User: The target is dihydrofolate reductase from the Patescibacteria group, and the binder is a minibinder of 67 residues.

Target sequence: MTPRLSMIVAVANHSVIGRGQDMAWHIRSDLRRFRAMTEGKTIIVGRETFEHLRHAYESRNKPLPERKQVILTKNMNYHVDLPNCFVCHTVDEAISKAYDIEKVEILVVGGGTIFSQMIDRVERLYLTKVELDVDGDVFFPNYSQFSKVISEEPQEEDGIKFRYLTLERV

Starting binder sequence: MEKSAIKIALEIVKLYDDPMAKAVVESIHRSGATNRETVEQLYLFALLLDKEEIFDIYVELLKRLRE

Co-folded model of the target and the binder:
């Protein structure tokens, strides 16, 4: 049985996910939703993000979170000897590893390079669509093929309107 | 004159007296991150760590970058 491969992201209008030197929005309830959705799941994460995470926990003599982490990197010399951490060097390898170790759902958490590499492979998109026009220069890839709307939940926090969309590939 | 996101983040993290938050910011600093990478990494850590302080640092960084 194949687990669901999903991606989770927040975007502004016109698919902006970032701009130059600053982010235009921050939504604490979206943060909390993200944490609830990823708890206990297998994630696919980039090497640099993982290294910062590892350093944070090691500085406090705490074990890493129990979630399984598939670390995607082109660096063939990178390795990690830790439980629940798996190094992969291609998208195909990362997906195969995640399918071997996850029973329910795998979450691709970005950033932007990983989103571009993997958008054509995921079947579900958890999208926080922030209704702001921001002047951005980093964009989420085209997701027009995710035209099946599973759910849409309008939200508002601190004067910012946004929607939680769950979208699937047709 | 462009503000340095990592220098600002290092100042902010001192106010929180949280070893995990300090470790994250220092790791980002050691990586040689650009302003964009610093903001993105702090956001990702706010998502990936169960530490409210990381999100608070991220919010404060955005405020100071905009002033």
């Amino acid at each position: 049985m194949t687990p669901r491969l999903s991606m989770i992201v927040a975007v502004a209008n016109h698919s902006v996910i970032g701009r130059g030197q600053d982010m235009a929005w921050h939504i604490r309830s979206d943060l909390r939703r993200f944490r609830a959705m990823t708890e206990g799941k297998t994630i696919i994460v980039g090497r640099e993000t993982f290294e910062h995470l590892r350093h944070a926990y090691e500085s406090r003599n705490k074990p890493l979170p129990e979630r399984k982490q598939v670390i995607l990197t082109k660096n063939m010399n990178y390795h990690v000897d830790l439980p629940n951490c798996f190094v992969c060097h291609t998208v195909d390898e990362a997906i195969s590893k995640a399918y071997d170790i996850e029973k329910v759902e795998i979450l691709v958490v970005g950033g932007g390079t990983i989103f571009s590499q993997m958008i054509d492979r995921v079947e579900r998109l958890y999208l926080t669509k922030v209704e702001l026009d921001v002047d951005g220069d980093v964009f989420f890839p085209n997701y027009s093929q995710f035209s099946k709307v599973i759910s849409e939940e309008p939200q508002e926090e601190d004067g910012i309107k946004f929607r939680y969309l769950t979208l699937e590939r047709v | 004159m462009e503000k340095s996101a990592i220098k600002i983040a290092l100042e902010i993290v001192k106010l929180y007296d949280d070893p995990m938050a300090k470790a994250v910011v220092e790791s980002i600093h050691r990586s040689g991150a650009t302003n964009r990478e610093t903001v993105e990494q702090l956001y990702l850590f706010a998502l990936l760590l169960d530490k409210e302080e990381i999100f608070d640092i991220y919010v404060e960084l955005l405020k100071r970058l905009r002033e």

All structures and binding outcomes discussed here are computed predictions, not measurements, and only experiments could confirm them.

The first candidate carries two substitutions in the binder's helix 3, Leu44His and Phe45Met. What do they do?

Reply: The starting model isn't placed on the target with any confidence, so the old contacts of Leu44 and Phe45 are unknown. With both substitutions, the modelled interaction gets much stronger, and this candidate becomes the parent. His44 now rests on the target's Thr49, while Met45 reaches the target's Thr49, His52 and Leu53. Met45 probably helps by offering a flexible, nonpolar side chain to that patch, but the pair was changed together, so neither residue can claim the gain.

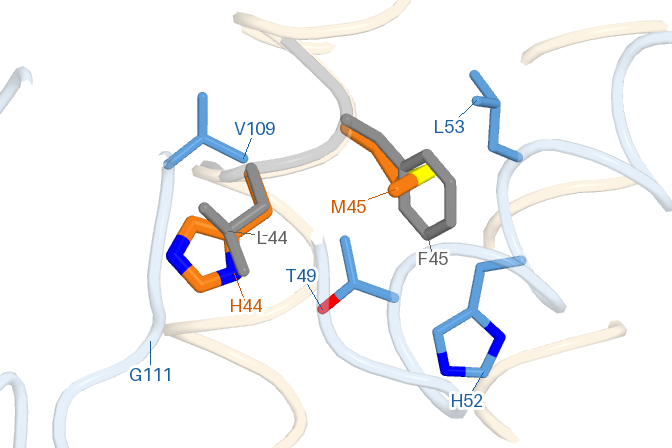
Binder substitutions Leu44His and Phe45Met, with old side chains in gray, new ones in orange, and the target's Thr49, His52, Leu53, Val109 and Gly111 in blue. Dashes in these pictures mark polar contacts in a single prediction; some don't hold up in repeat predictions, and the text doesn't count them.

User: Next is Arg36Glu, also in helix 3. What was the arginine doing?

Reply: In the parent, the binder's Arg36 forms a salt bridge with the target's Asp137 and lies against Val138. The candidate with glutamate is predicted to bind more weakly, so the parent stays. Glu36 touches the target's Arg19 and Gly20 instead, and its negative charge sits near that of Asp137. Repulsion in place of attraction is the likely reason.

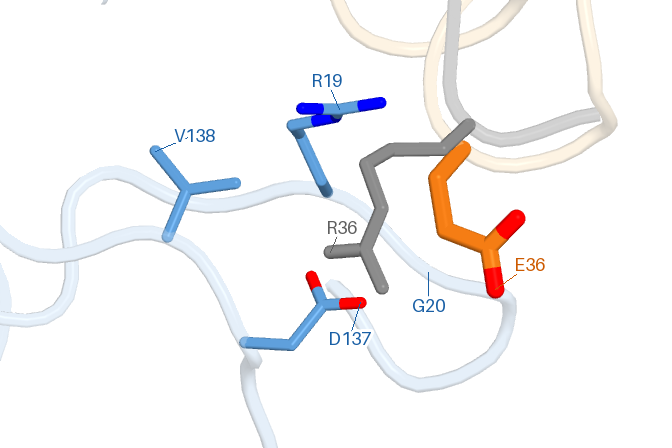
Arg36Glu on the binder, near the target's Arg19, Gly20, Asp137 and Val138.

User: What about Asn35Phe, one position earlier?

Reply: Asn35 has only a light contact with the target's Gln21. Swapping in a large aromatic ring leaves the modelled interface about as good as before, and the parent is kept. Phe35 merely grazes the target's Asp22, and His44 loses its contact with Thr49. The ring apparently finds little nonpolar surface to cover here.

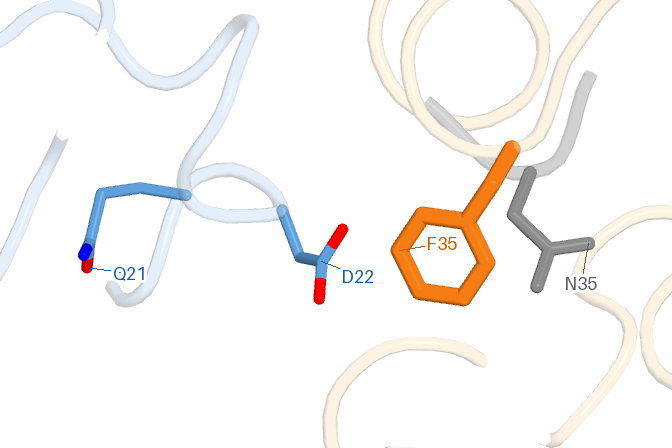
Asn35Phe on the binder, near the target's Gln21 and Asp22.

User: And Val59Leu, in helix 4?

Reply: Val59 sits against the target's His26. The predicted binding is essentially unchanged with leucine, so the parent is not replaced. Leu59 makes the same contact with His26. Elsewhere, the binder's Arg36 gains a hydrogen bond to the backbone of the target's Gly20 and Arg66 a salt bridge with Asp22, while His44 again loses Thr49. One similar nonpolar side chain seems to serve as well as the other.

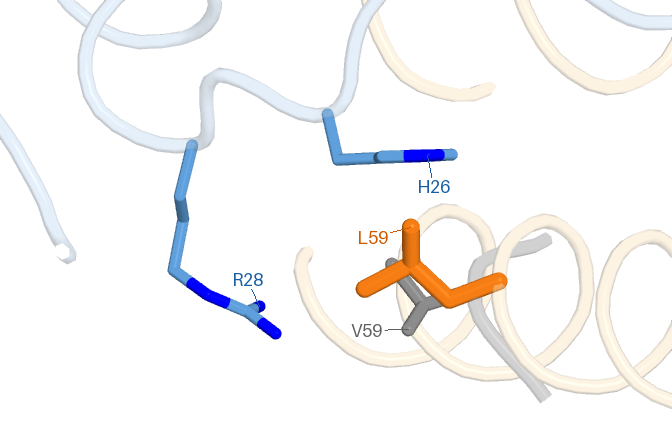
Val59Leu on the binder, near the target's His26 and Arg28.

User: Helix 4 also holds Phe55. What happens with Phe55Arg?

Reply: Phe55 nestles among the target's His26, Ile27, Arg28 and Leu31. With arginine there, the modelled interface deteriorates, and the parent carries on. Arg55 keeps Leu31 but now also meets the target's Arg32 and Arg35, with like charges close together at Arg35. Contacts made by the binder's Leu48, Glu52 and Tyr58 disappear too. Placing a positive charge in a nonpolar contact beside target arginines is a plausible cause.

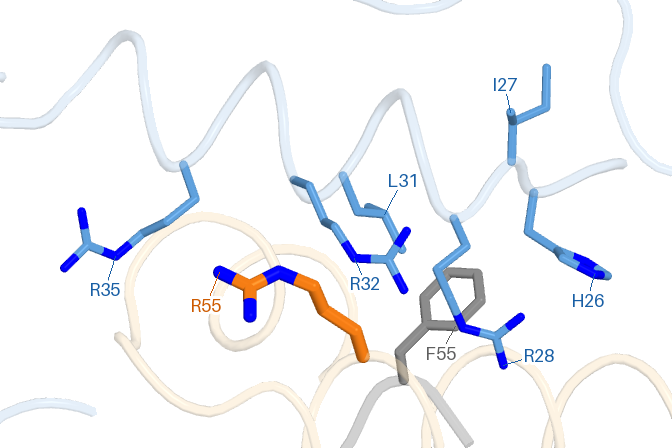
Phe55Arg on the binder, near the target's His26, Ile27, Arg28, Leu31, Arg32 and Arg35.

User: The next candidate combines Ser27Asn in helix 2 with Leu48Glu in helix 3. What did the two original residues contribute?

Reply: Ser27 hydrogen-bonds to the target's His52 and His55 and touches both, while Leu48 presses on the target's Phe34. Together, the substitutions are predicted to weaken binding greatly, so the parent remains. Neither new residue has a trustworthy position in the model. A charged group replacing leucine beside Phe34 is a likely problem, though this pair cannot show how much each change costs.

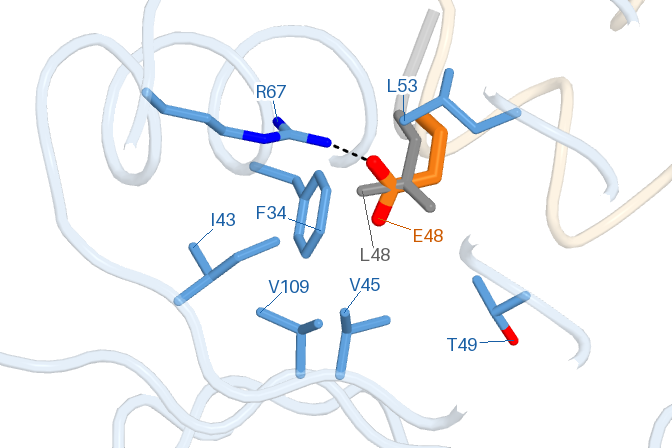
Leu48Glu on the binder, near the target's Phe34, Ile43, Val45, Thr49, Leu53, Arg67 and Val109.

User: Another pair, both in helix 3: Met45Gln with Leu48Pro?

Reply: Met45 covers the target's Thr49, His52 and Leu53, and Leu48 again contacts Phe34. The modelled interaction gets far weaker with this pair, and the parent is retained. The model no longer places either residue reliably. Proline tends to disrupt a helix, and glutamine is more polar than methionine; either could contribute, and the two effects can't be separated.

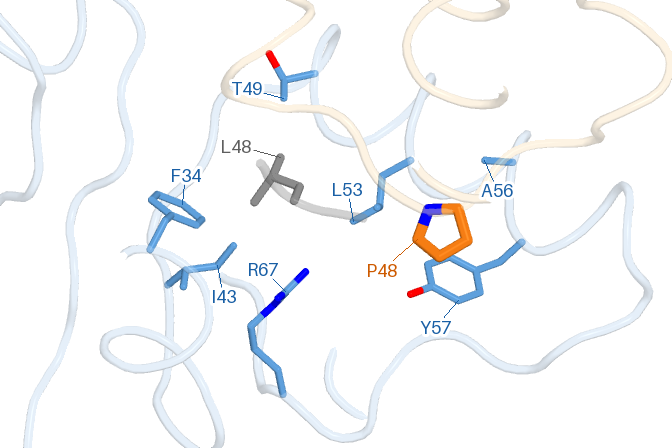
Leu48Pro, with the candidate laid onto the parent's pose, near the target's Phe34, Ile43, Thr49, Leu53, Ala56, Tyr57 and Arg67.

User: What if Gln41Ser in helix 3 is paired with Phe55Gln in helix 4?

Reply: Gln41 hydrogen-bonds to the target's Thr49 and touches Thr49 and His52; Phe55 fills its place among His26, Ile27, Arg28 and Leu31. This candidate is predicted to bind more weakly, leaving the parent in place. Ser41 only skims His52, and Gln55 retains Leu31 alone. Some new contacts form elsewhere, but the binder's Glu52 loses its salt bridge with the target's Arg28. Both new side chains are probably too small or too polar to replace what was there, with the blame undivided.

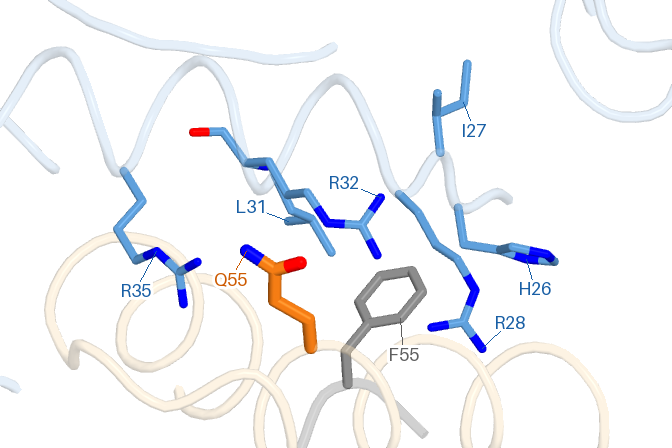
Phe55Gln on the binder, near the target's His26, Ile27, Arg28, Leu31, Arg32 and Arg35.

User: Ser27Asn now comes alone. Does that isolate its effect?

Reply: It does. The parent's Ser27 bonds to both His52 and His55 of the target. With asparagine alone, the modelled interface deteriorates, though less severely than when Leu48Glu came along, and the parent is unchanged. Asn27 keeps a hydrogen bond to His52 but only touches His55. The binder's Asp50 also loses its salt bridge with the target's Arg35, although Glu52 gains one there. The larger side chain may simply fit less well between the two histidines.

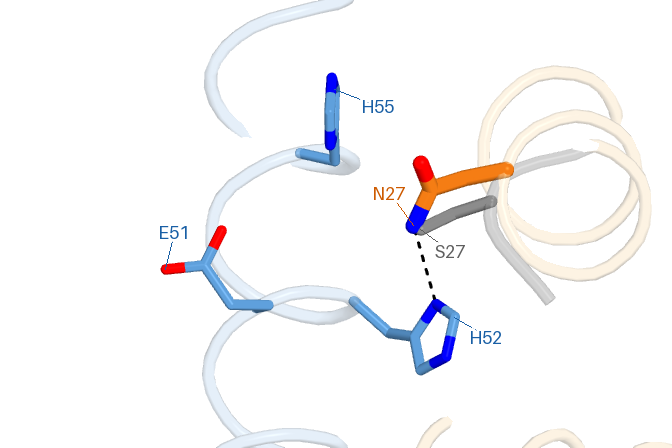
Ser27Asn on the binder, near the target's Glu51, His52 and His55.

User: How about Arg36Ser together with Phe55Tyr, which at least keeps an aromatic ring?

Reply: Arg36 pairs with the target's Asp137 and lies on Val138, and Phe55 sits in its usual surroundings. The pair is predicted to bind more weakly than the parent, which is therefore kept. Ser36 barely meets the target's Arg19 and Gly20. Tyr55 still contacts His26, Arg28 and Leu31 and hydrogen-bonds to the backbone of Ile27. Losing the Arg36 salt bridge is a likely cost; whether tyrosine hurts or helps remains open.

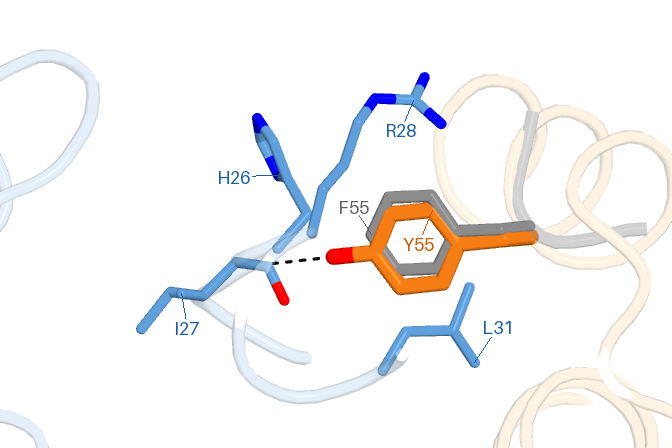
Phe55Tyr on the binder, near the target's His26, Ile27, Arg28 and Leu31.

User: Next, Arg30Thr in helix 2 with Glu52Ala in helix 4?

Reply: Arg30 has just a faint contact with the target's His55, whereas Glu52 forms salt bridges with the target's Arg28 and Arg32. The modelled interaction gets weaker, and the parent persists. Thr30 has no lasting contact with the target, and Ala52 only grazes Arg28. The missing negative charge at 52 is the likelier cause, but the pairing leaves that unproven.

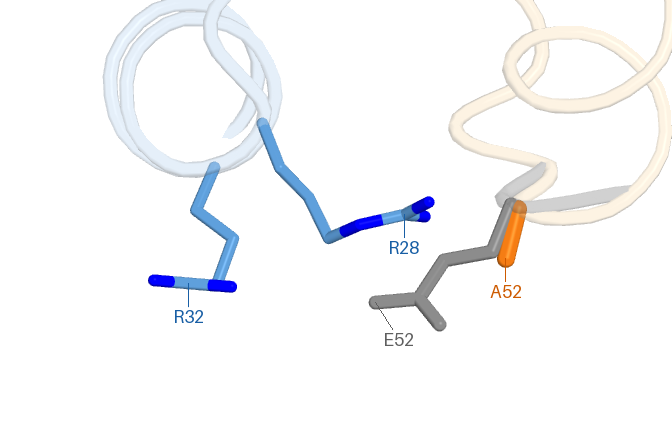
Glu52Ala on the binder, near the target's Arg28 and Arg32.

User: Met20Glu puts a charge into helix 2. What does methionine touch there?

Reply: Met20 lies over the target's Ala56, Tyr57 and Arg60. With glutamate, the candidate is predicted to bind more tightly, and it becomes the new parent. Glu20 keeps Ala56 and Arg60, adding a salt bridge with Arg60. The binder's His44 also gains a hydrogen bond to the backbone of Val109, while Glu52 loses its link to Arg32. Opposite charges meeting at Arg60 are the simplest explanation.

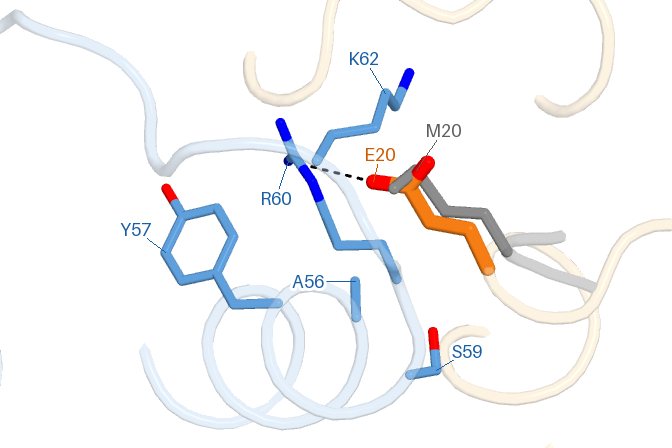
Met20Glu on the binder, near the target's Ala56, Tyr57, Ser59, Arg60 and Lys62.

User: From that parent, what do Glu20Gln and Gln41Ser do together?

Reply: Glu20 holds its salt bridge with the target's Arg60, and Gln41 hydrogen-bonds to Thr49 and touches His52. The modelled interface deteriorates sharply with both changed, so the Glu20 parent stands. Neither replacement is confidently placed. Glutamine lacks the charge needed to pair with Arg60, and serine is shorter than glutamine, but the two losses can't be weighed separately.

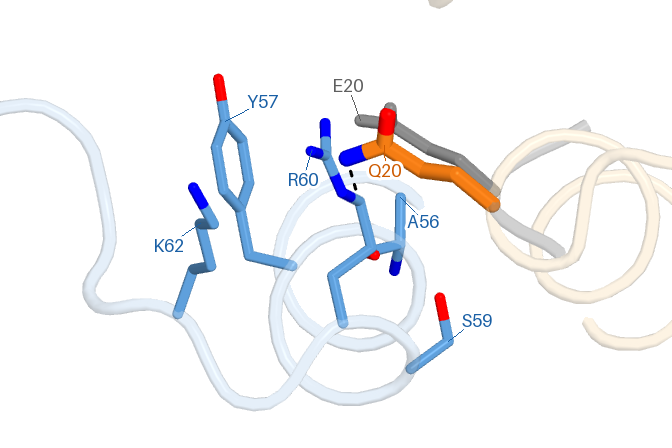
Glu20Gln on the binder, near the target's Ala56, Tyr57, Ser59, Arg60 and Lys62.

User: And Leu49Ala, in helix 3?

Reply: Leu49 covers the target's Leu53, Ala56 and Tyr57. Trimming it to alanine is predicted to weaken binding greatly, and the parent is not displaced. Ala49's side chain loses all three contacts; what remains is a hydrogen bond from its backbone to the target's Arg35. Alanine is probably too small to cover this nonpolar patch.

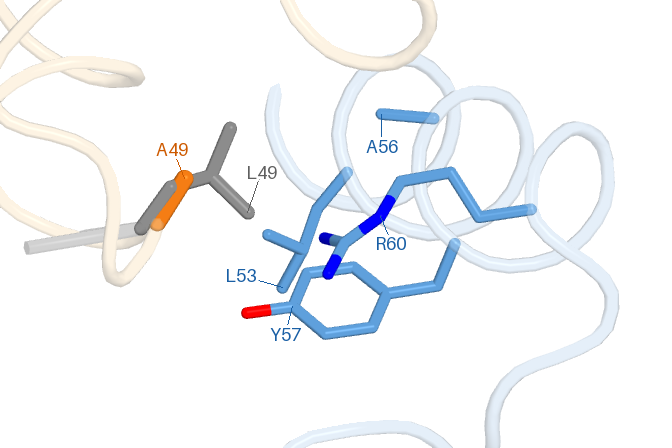
Leu49Ala on the binder, near the target's Leu53, Ala56, Tyr57 and Arg60.

User: Leu48 came up earlier only in pairs. What does Leu48Thr do by itself?

Reply: In this parent, Leu48 contacts the target's Phe34 and Leu53, and its backbone hydrogen-bonds to Arg67. Threonine alone makes the modelled interaction much weaker, so the parent holds. Thr48 has no dependable placement. A smaller, more polar side chain likely gives up too much nonpolar contact.

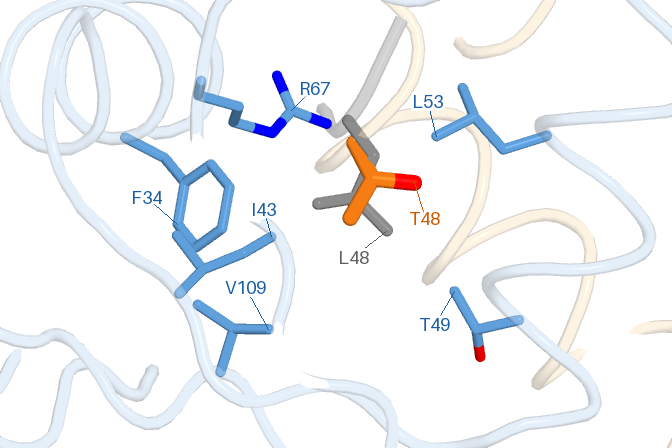
Leu48Thr on the binder, near the target's Phe34, Ile43, Thr49, Leu53, Arg67 and Val109.

User: His44Leu would restore the starting residue at 44, with Met45 and Glu20 now in place. What is at stake?

Reply: His44 touches the target's Thr49 and Gly110 and hydrogen-bonds to the backbone of Val109. Despite giving up that bond, the leucine candidate's modelled interface improves, and it becomes the parent. Leu44 still rests on Thr49 and Gly110, while the binder's Gln41 regains Thr49 and Leu47 reaches Asp30. Perhaps a nonpolar side chain suits this contact better, though the contacts only partly account for the gain.

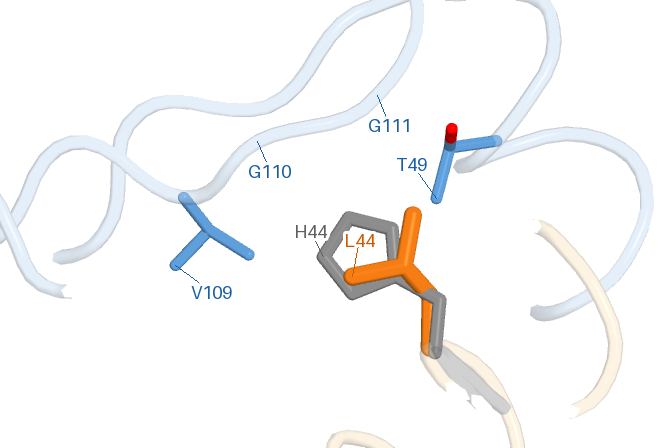
His44Leu on the binder, near the target's Thr49, Val109, Gly110 and Gly111.

User: What about Asp50Gly, in the loop between helices 3 and 4?

Reply: Asp50 forms a salt bridge with the target's Arg35 and lies against it. Glycine is predicted to make binding weaker, so the Leu44 parent is retained. Gly50 has no stable contact with the target, and Leu48 loses its touch on Leu53. Removing the charge that pairs with Arg35 is the probable reason.

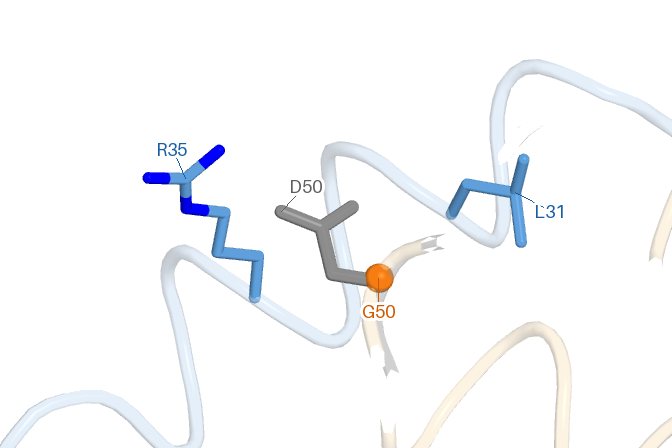
Asp50Gly on the binder, near the target's Leu31 and Arg35.

User: Which sequence is the overall best, and how does it differ from the start?

Reply: It is the parent carrying Leu44, Met45 and Glu20. Since Leu44 is the original residue, only Phe45Met and Met20Glu separate it from the start, and it is predicted to bind far more tightly.

Final binder sequence: MEKSAIKIALEIVKLYDDPEAKAVVESIHRSGATNRETVEQLYLMALLLDKEEIFDIYVELLKRLRE

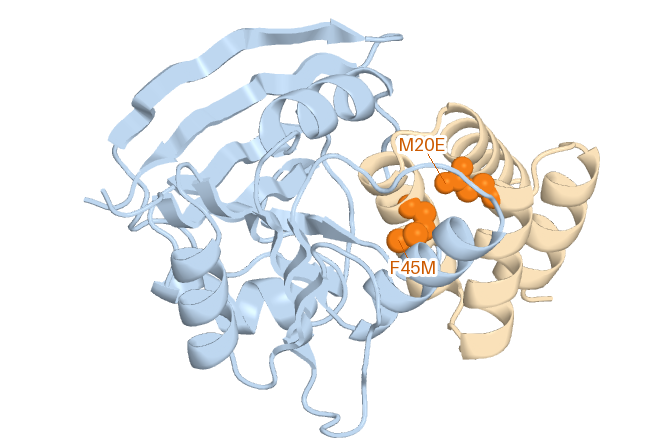
The whole final complex, with the target in pale blue, the binder in pale orange, and the side chains that differ from the start, Glu20 and Met45, as orange spheres.

User: So what does this target want from a binder?

Reply: The predictions favor a nonpolar core with charges matched around it. In the binder's helix 3, Leu48 should stay large and nonpolar against the target's Phe34 and Leu53, and Leu49 should stay large enough to cover Leu53, Ala56 and Tyr57. Met45 suits Thr49, His52 and Leu53, though it was only ever changed alongside a neighbor. Leucine is preferred over histidine at 44 in the later parent. In helix 4, Phe55 fits around His26, Ile27, Arg28 and Leu31; arginine is unfavorable there, while the evidence on glutamine and tyrosine is clouded by paired changes.

Around that core, the target's arginines call for acids: Glu20 for Arg60, Asp50 for Arg35, and, less certainly, Glu52 for Arg28. Near the target's Asp137, position 36 favors a positive charge over a negative one. Ser27 is preferred over asparagine beside His52 and His55, and Gln41 appears useful at Thr49, though it was never tested alone. Positions 35 and 59 tolerate the changes tried.

What to avoid, then, is placing like charges together, trimming Leu49, or putting a polar side chain at 48. Proline at 48 also looks risky, though it was only tried as part of a pair.